# Antibody recognition of ribosomal protein bS18

The target is bacterial small ribosomal subunit protein bS18: MAKTGYRRFRPRVKVCYFCKEKIEEIDYKDVETLKKFLTPRGKILPRRNTGVCAKHQRQLARAIKRAREMALLPYIVY

The starting binder is an antibody Fv: VH: QVQLVQSGAEVKKPGASVKVSCKAFGYTFTKSLIHWVRQAPGQGLEWVGWIYPSLGFTNYAQKFQGRVTMTRDTSISTAYMELSRLRSDDTAVYYCARKLLDTPALDIWGQGTMVTVSS VL: DIQMTQSPSSVSASVGDRVTIACRASESIDRALNWYQQRPGKAPQLLIYAASKLQSGVPSRFSGSGSGTDFTLTINSLQPEDFATYYCQQIYIGPLTFGGGTKLEIK

Predicted starting complex, target first:
Amino acid sequence: MAKTGYRRFRPRVKVCYFCKEKIEEIDYKDVETLKKFLTPRGKILPRRNTGVCAKHQRQLARAIKRAREMALLPYIVY
Amino acid sequence: QVQLVQSGAEVKKPGASVKVSCKAFGYTFTKSLIHWVRQAPGQGLEWVGWIYPSLGFTNYAQKFQGRVTMTRDTSISTAYMELSRLRSDDTAVYYCARKLLDTPALDIWGQGTMVTVSS
Amino acid sequence: DIQMTQSPSSVSASVGDRVTIACRASESIDRALNWYQQRPGKAPQLLIYAASKLQSGVPSRFSGSGSGTDFTLTINSLQPEDFATYYCQQIYIGPLTFGGGTKLEIK
């Protein structure tokens, strides 16, 4: 079976931003980074849209919750 | 009984600093924020900032940035607010208030500390 | 920053009256709106949080309503001890901001 060296336009697999940036723990005070993972209405984007790994998705959810509690992100009352 | 008890009234000259204390009783000090709010005589309420006692993190209103420092001593469940380079328009009652992390409110307030700045 | 505007700035009423106080936010704050009572010479006390939730120990004659930008505090049967100044406050996003206050005087 021949293996081709053709790599011109392969679909890209989404890579977890935090793994790529070598971030071990997500900082709830880093509001600019957290905002990248929110909808315009402030809800957390699902993993399928962002490619964030399961480990970091759990950390991201905690960080966003904490940032809302501290008034660093908008507090949404359900 | 849950309460916040503040230090006594202070009279200062312009250019001096003041440090107000706020001691917590009856709850776990490190599981909440302490907010500071001031009220000039006959005026409304103005937010100064908060401290998270667990980690010592702070957030200040822009007008106080560079003049206010909030600290805490978790061993005695006490928060502090220090305001430097005082001027006459800093004359106010300064309140500390608790915010539980999961409750969107300032639910317990200290009795207030009057700080008077006069020449 | 989110500006909070209260009206009226003062109101006179009799014991037993129903009083309403309005609070308007300069932009939507969802339901992140608190009401405080401040008696003369005393610290503020929380009455209502999350627009309509009554704080423990607050009499049921107090109620709050609203969402978005327009909010109301209602006292349904005014008592002599309700003589105070009332403040609304947004806790949607920092910096936290308060309304200018409404002074309630008993006739």
């Amino acid at each position: 079976m021949a293996k081709t060296g053709y790599r011109r336009f392969r679909p890209r697999v989404k890579v977890c931003y935090f793994c790529k940036e070598k971030i071990e723990e997500i900082d709830y005070k880093d509001v600019e980074t957290l905002k990248k993972f929110l909808t315009p209405r402030g809800k957390i984007l699902p993993r399928r849209n962002t490619g964030v790994c399961a480990k970091h998705q759990r950390q991201l959810a905690r960080a966003i919750k904490r940032a809302r509690e501290m008034a660093l992100l908008p507090y949404i009352v359900y | 009984q849950v309460q916040l008890v503040q230090s006594g009234a202070e009279v200062k000259k312009p250019g001096a600093s003041v440090k107000v204390s706020c001691k917590a009783f009856g709850y776990t000090f490190t599981k909440s924020l302490i907010h500071w709010v001031r009220q000039a005589p006959g005026q409304g309420l103005e937010w100064v900032g908060w401290i998270y006692p667990s980690l010592g993190f702070t957030n200040y209103a822009q007008k106080f940035q560079g003049r206010v420092t909030m600290t805490r001593d978790t061993s005695i469940s006490t928060a502090y607010m220090e305001l430097s380079r005082l001027r006459s328009d800093d004359t106010a009652v300064y309140y500390c208030a608790r915010k539980l992390l999961d409750t969107p409110a300032l639910d317990i307030w200290g009795q207030g500390t009057m700080v008077t700045v006069s020449s | 920053d989110i500006q909070m505007t209260q009206s009226p700035s003062s109101v006179s009423a009799s014991v037993g009256d129903r009083v309403t106080i309005a609070c308007r936010a300069s932009e939507s704050i969802d339901r992140a709106l608190n009401w405080y009572q401040q008696r003369p010479g005393k610290a503020p006390q929380l009455l209502i949080y999350a627009a309509s939730k009554l704080q423990s120990g607050v009499p049921s004659r107090f109620s709050g309503s609203g969402s978005g930008t327009d909010f109301t505090l209602t006292i349904n049967s005014l008592q002599p001890e309700d003589f105070a100044t009332y403040y609304c406050q947004q806790i949607y996003i920092g910096p936290l901001t308060f309304g200018g206050g409404t002074k309630l005087e008993i006739k």

Residues are numbered sequentially along each chain, not by an antibody scheme. All structures and effects on binding come from computational prediction rather than measurement.

The site comprises helical target residues R66, E69 and M70, the following loop from A71 to V77, and Y28 and K29 in another loop. Heavy-chain L33, W50 and Y52 gather around target M70, while light-chain Y92, I93 and G94 follow the loop beyond it. Each variant is compared with its parent, the best design so far.

Variant 1. Heavy-chain T103I replaces a CDR-H3 threonine that has no stable contact with the target. Predicted binding is essentially unchanged, and the parent stays. The isoleucine also finds no partner, which probably explains the indifference.

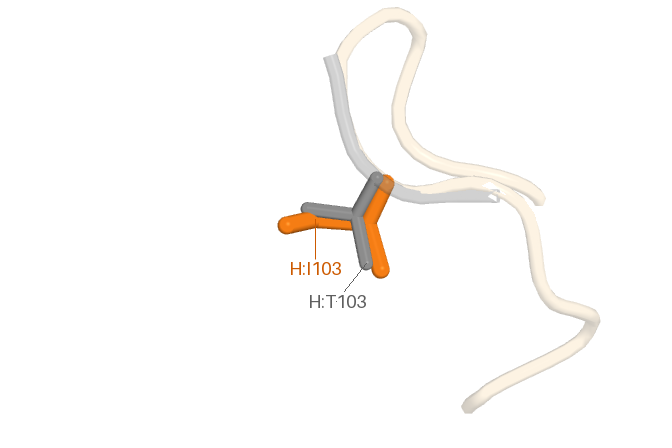
Heavy-chain T103I, with the old side chain gray and the new one orange; target residues, blue in other close-ups, are too distant to appear. Dashes in these pictures mark polar contacts in a single prediction; the discussion ignores those that don't recur across predictions.

Variant 2. Heavy-chain L33R+L101T changes two leucines: the first rests on target M70, and the second grazes target R66, E69 and M70. The pair is predicted to impair binding severely and is dropped. The variant cannot be placed reliably on the target. A charge beside the nonpolar methionine may be costly, though either replacement could be responsible.

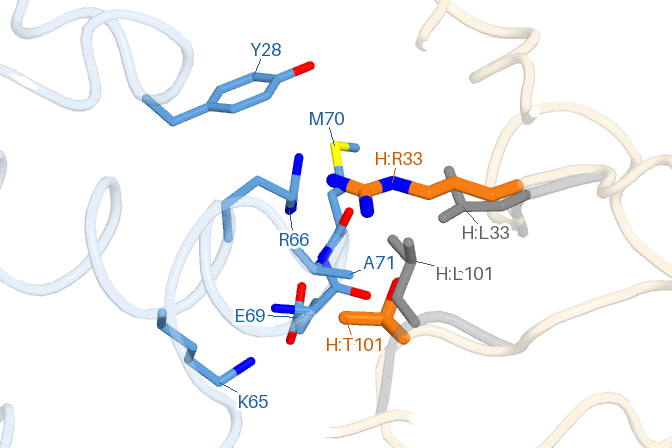
Heavy-chain L33R+L101T, overlaid on the parent's pose near target R66, E69 and M70.

Variant 3. In heavy-chain L33D+F57M, the outgoing leucine contacts target M70 and the phenylalanine lies against target Y28 and K29. Binding is predicted to weaken greatly, so the parent stands. No dependable pose emerges. Burying a carboxylate, losing an aromatic face, or both could account for this.

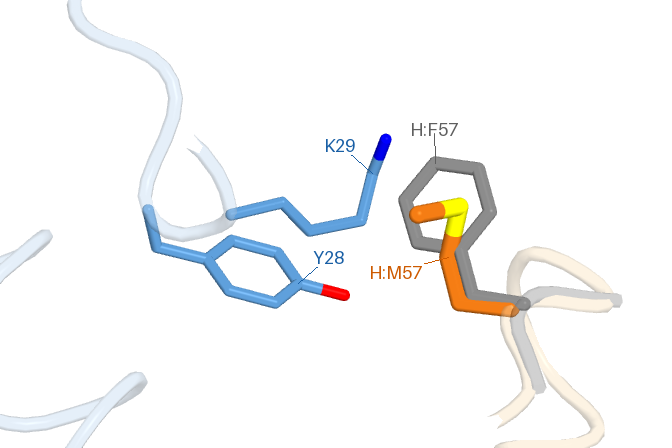
Heavy-chain F57M, overlaid on the parent's pose beside target Y28 and K29.

Variant 4. Heavy-chain Y52N+K99R alters a tyrosine that hydrogen-bonds to target R66 and covers M70, and a lysine that bonds to the target E69 backbone. These replacements are predicted to impair binding sharply and are discarded. Their contacts are uncertain, but asparagine may be too short for the tyrosine's two roles, and arginine's broader tip may fit poorly.

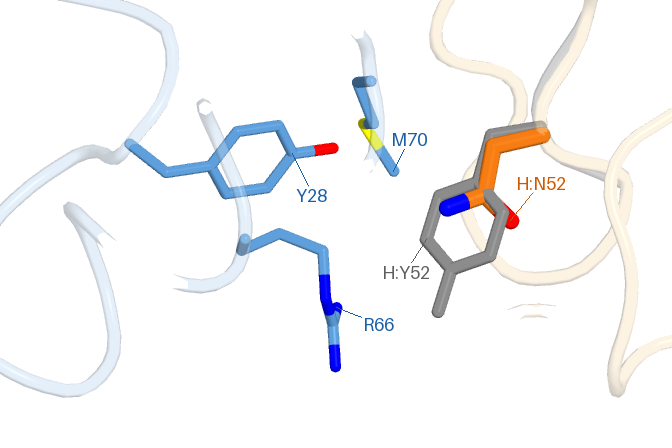
Heavy-chain Y52N, superimposed on the parent's pose with target Y28, R66 and M70.

Variant 5. Heavy-chain P104L + light-chain D30Y replaces a proline lying against target Y75 and an aspartate hydrogen-bonded to the target V77 backbone. The combination is predicted to weaken binding and is not kept. With no trustworthy pose, the cause stays open; losing proline's restraint on CDR-H3 is one possibility.

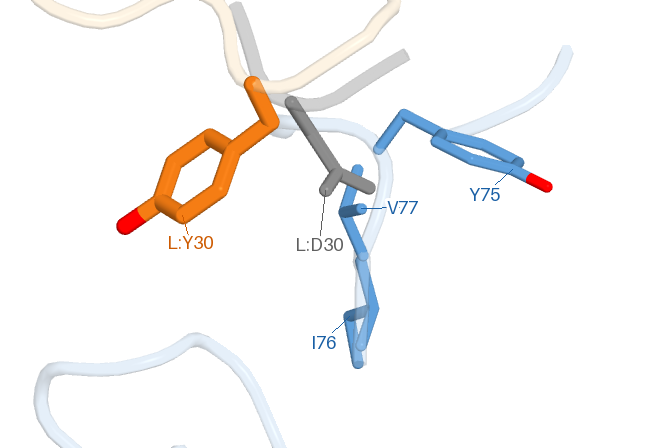
Light-chain D30Y beside target Y75, I76 and V77.

Variant 6. Light-chain D30R reverses the charge of the aspartate that bonds to the target V77 backbone. Binding is predicted to stay about the same, and the parent remains. The hydrogen bond disappears and the arginine sits near the like charge of target R41, suggesting that this position contributes little.

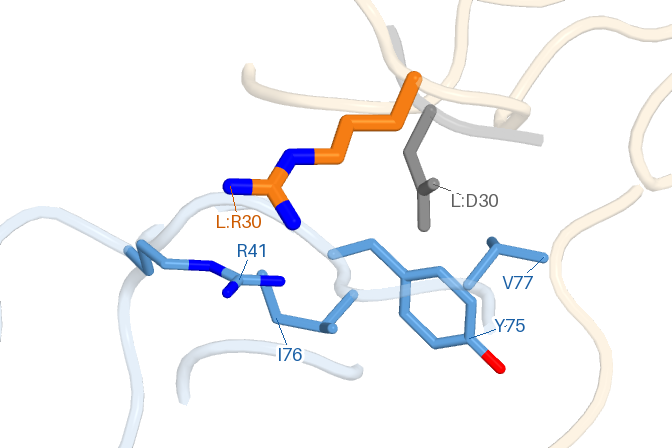
Light-chain D30R with target R41, Y75, I76 and V77.

Variant 7. Light-chain D30N+I91T exchanges the same aspartate along with an isoleucine that brushes target Y75. The pair has little predicted effect and is not carried forward. Asparagine preserves the bond to target V77, and threonine remains marginal to Y75, consistent with a nearly unaltered interface.

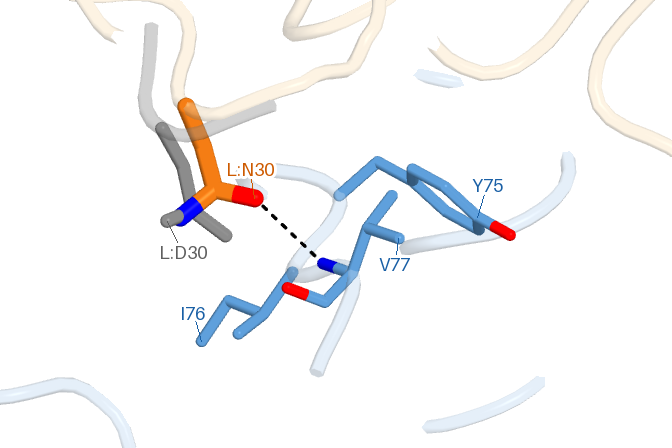
Light-chain D30N near target Y75, I76 and V77.

Variant 8. Light-chain D30A+R31Q changes two neighbors of target V77, one hydrogen-bonded to it and one packed against it. Predicted binding holds roughly level, leaving the parent in place. Alanine makes no lasting contact, while glutamine retains the packing. Neither charge appears necessary.

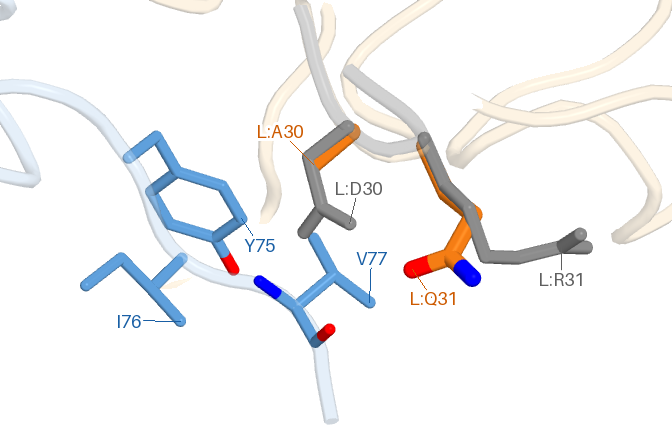
Light-chain D30A+R31Q alongside target Y75, I76 and V77.

Variant 9. Heavy-chain Y52A+K99F replaces the tyrosine that meets target R66 and M70 and the lysine that reaches the target E69 backbone. It is predicted to weaken binding drastically and is set aside. The new geometry is unreliable, but neither incoming side chain can form hydrogen bonds, a plausible source of the loss.

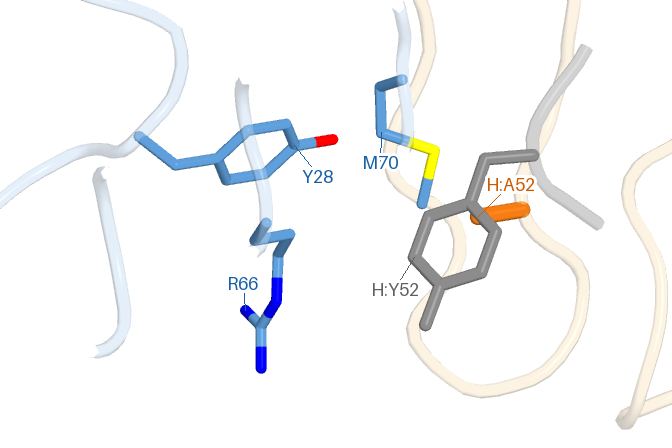
Heavy-chain Y52A with target Y28, R66 and M70.

Variant 10. Heavy-chain L33K+D102V changes the leucine on target M70 and an aspartate that skims target E69 and Y75. The replacements are predicted to impair binding greatly and are dropped. No reliable pose results. Charges of either sign at heavy-chain position 33 have fared badly, suggesting a need for nonpolar packing, although each came with a second replacement.

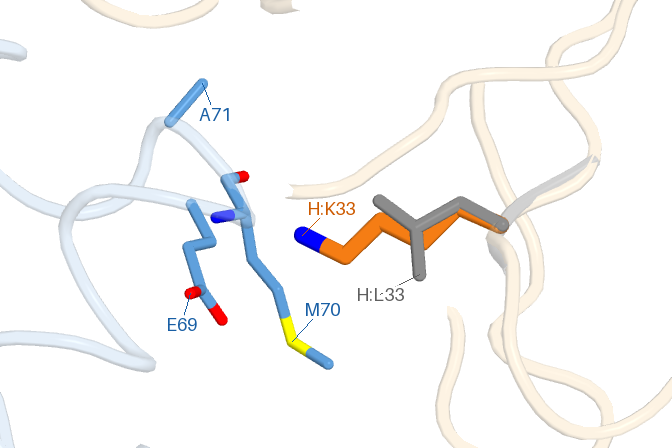
Heavy-chain L33K, overlaid on the parent's pose near target E69, M70 and A71.

Variant 11. Heavy-chain S54K + light-chain G94V replaces a serine without a steady partner and a glycine whose backbone hydrogen-bonds to that of target A71. The pair is predicted to improve binding, and this variant becomes the parent. Valine keeps the backbone bond and adds packing against target A71, while lysine stays unengaged. The added nonpolar contact is the likelier cause, though it is not tested alone.

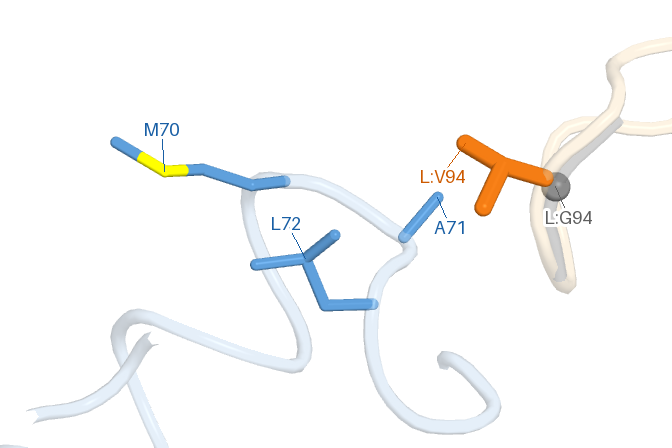
Light-chain G94V beside target M70, A71 and L72.

Variant 12. Heavy-chain D102P+T103I alters the aspartate at the fringe of target E69 and Y75 and the unengaged threonine next to it. Binding is predicted to strengthen, and both replacements are carried forward. The proline backbone hydrogen-bonds to target Y75, the isoleucine remains free, and heavy-chain L101 now settles against target R66 and E69. Since T103I alone was neutral, proline plausibly helps by shaping the loop or removing a negative charge near target E69.

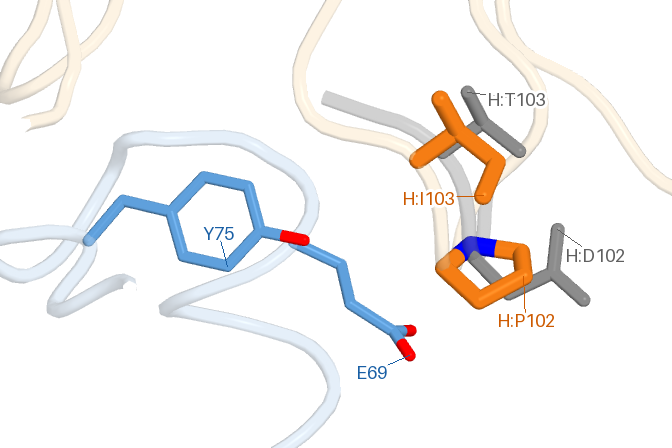
Heavy-chain D102P+T103I with target E69 and Y75.

Variant 13. Heavy-chain L100R+P102D replaces a leucine with no stable target contact and the proline bonded to target Y75. This is predicted to impair binding, so the parent is retained. Arginine finds no partner, and aspartate only grazes target Y75, without the hydrogen bond. That supports a role for proline, although the arginine may also cost something.

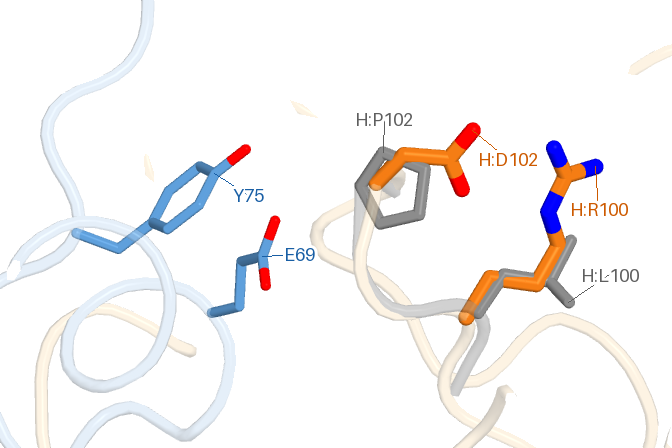
Heavy-chain L100R+P102D with target E69 and Y75.

Variant 14. Light-chain I91A+V94G trims an isoleucine lightly touching target A71 and Y75 and the valine that bonds to and rests on A71. It is predicted to weaken binding markedly and is discarded. Alanine still brushes target Y75, and glycine keeps the backbone bond but not the packing. Heavy-chain W50 loses contact with target L72, although heavy-chain P102 gains one with target E69. The two light-chain side chains may together support the nonpolar packing in this region.

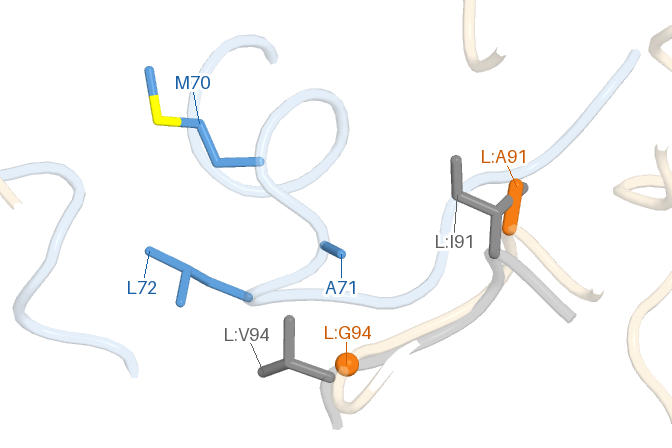
Light-chain I91A+V94G near target M70, A71 and L72.

Variant 15. Heavy-chain P104Y + light-chain I91L changes the proline on target Y75 and the isoleucine bordering target A71 and Y75. Binding is predicted to weaken, and the parent stays. Tyrosine spreads across target R68, E69 and Y75, while leucine remains peripheral. The broader contact does not explain the loss; proline may matter for loop shape.

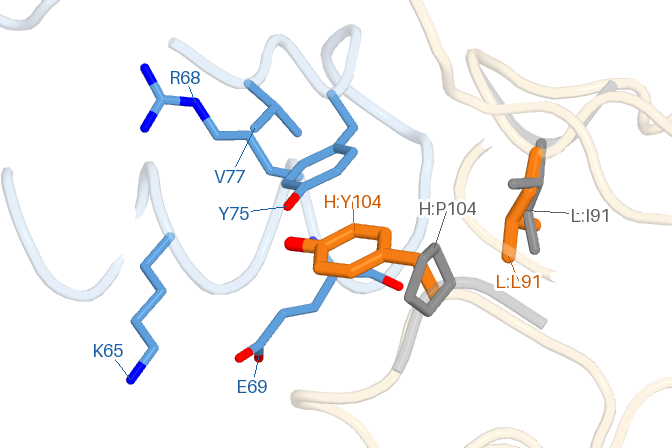
Heavy-chain P104Y + light-chain I91L with target K65, R68, E69, Y75 and V77.

Variant 16. Light-chain I93W enlarges a side chain packed against target L73 and P74. This single replacement is predicted to impair binding severely and is not kept. The complex has no dependable pose, but the indole is probably too bulky for the space isoleucine occupies.

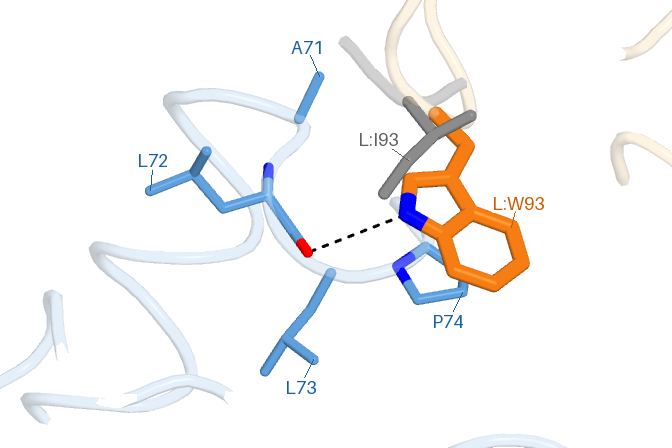
Light-chain I93W beside target A71, L72, L73 and P74.

Variant 17. Heavy-chain L55D puts a carboxylate in place of a CDR-H2 leucine that only brushes target Y28. It is predicted to strengthen binding greatly and is adopted. Aspartate hydrogen-bonds to target Y28 and forms a salt bridge with target K29. The gain likely comes from exchanging a marginal nonpolar contact for two complementary polar ones.

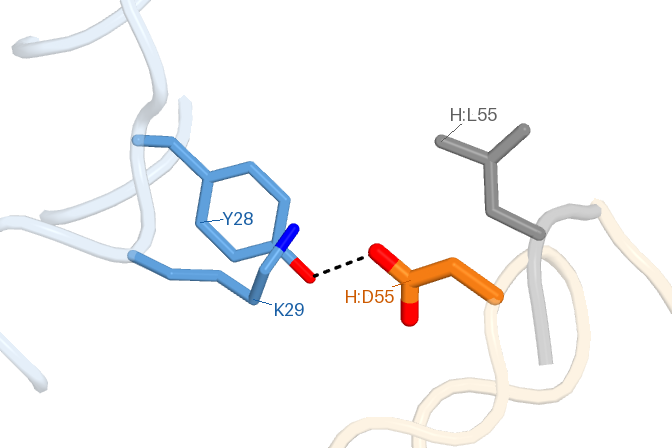
Heavy-chain L55D with target Y28 and K29.

The best design carries heavy-chain S54K+L55D+D102P+T103I and light-chain G94V. Its interface is modelled with confidence, and it is predicted to bind far better than the starting Fv.

Its sequence is: VH: QVQLVQSGAEVKKPGASVKVSCKAFGYTFTKSLIHWVRQAPGQGLEWVGWIYPKDGFTNYAQKFQGRVTMTRDTSISTAYMELSRLRSDDTAVYYCARKLLPIPALDIWGQGTMVTVSS VL: DIQMTQSPSSVSASVGDRVTIACRASESIDRALNWYQQRPGKAPQLLIYAASKLQSGVPSRFSGSGSGTDFTLTINSLQPEDFATYYCQQIYIVPLTFGGGTKLEIK

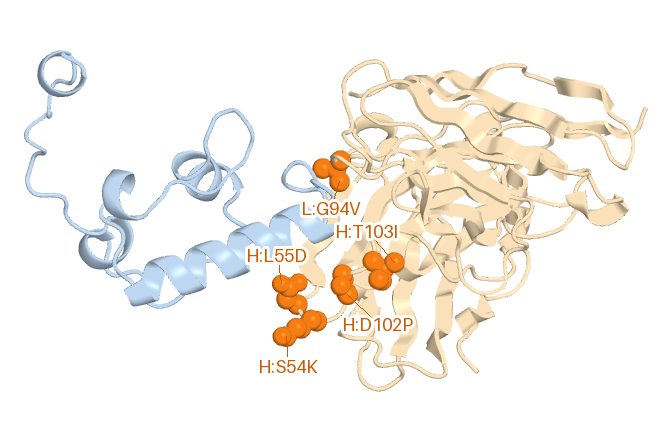
The whole final complex, with the target pale blue, the binder pale orange and side chains that differ from the start as orange spheres.

The predictions favor a nonpolar and aromatic surround for target M70, supplied by heavy-chain L33, W50, Y52 and L101. Hydrogen bonds border it, from heavy-chain Y52 to target R66 and from heavy-chain W50 and K99 to the target backbone. The clearest single gain is an aspartate at heavy-chain position 55, facing target Y28 and K29 beside the ring of heavy-chain F57.

Along the target loop from A71 to Y75, they favor backbone hydrogen bonds from light-chain Y92 and V94, with moderately sized aliphatic side chains at light-chain positions 93 and 94. Prolines are preferred at heavy-chain positions 102 and 104, perhaps for loop shape, since the P102 hydrogen bond is not among the final contacts. Light-chain positions 30 and 31 and heavy-chain position 103 appear tolerant.

They disfavor tryptophan at light-chain position 93. On the evidence of paired replacements only, they also argue against charging heavy-chain position 33, replacing heavy-chain Y52 and K99 together, and shrinking light-chain I91 and V94 together.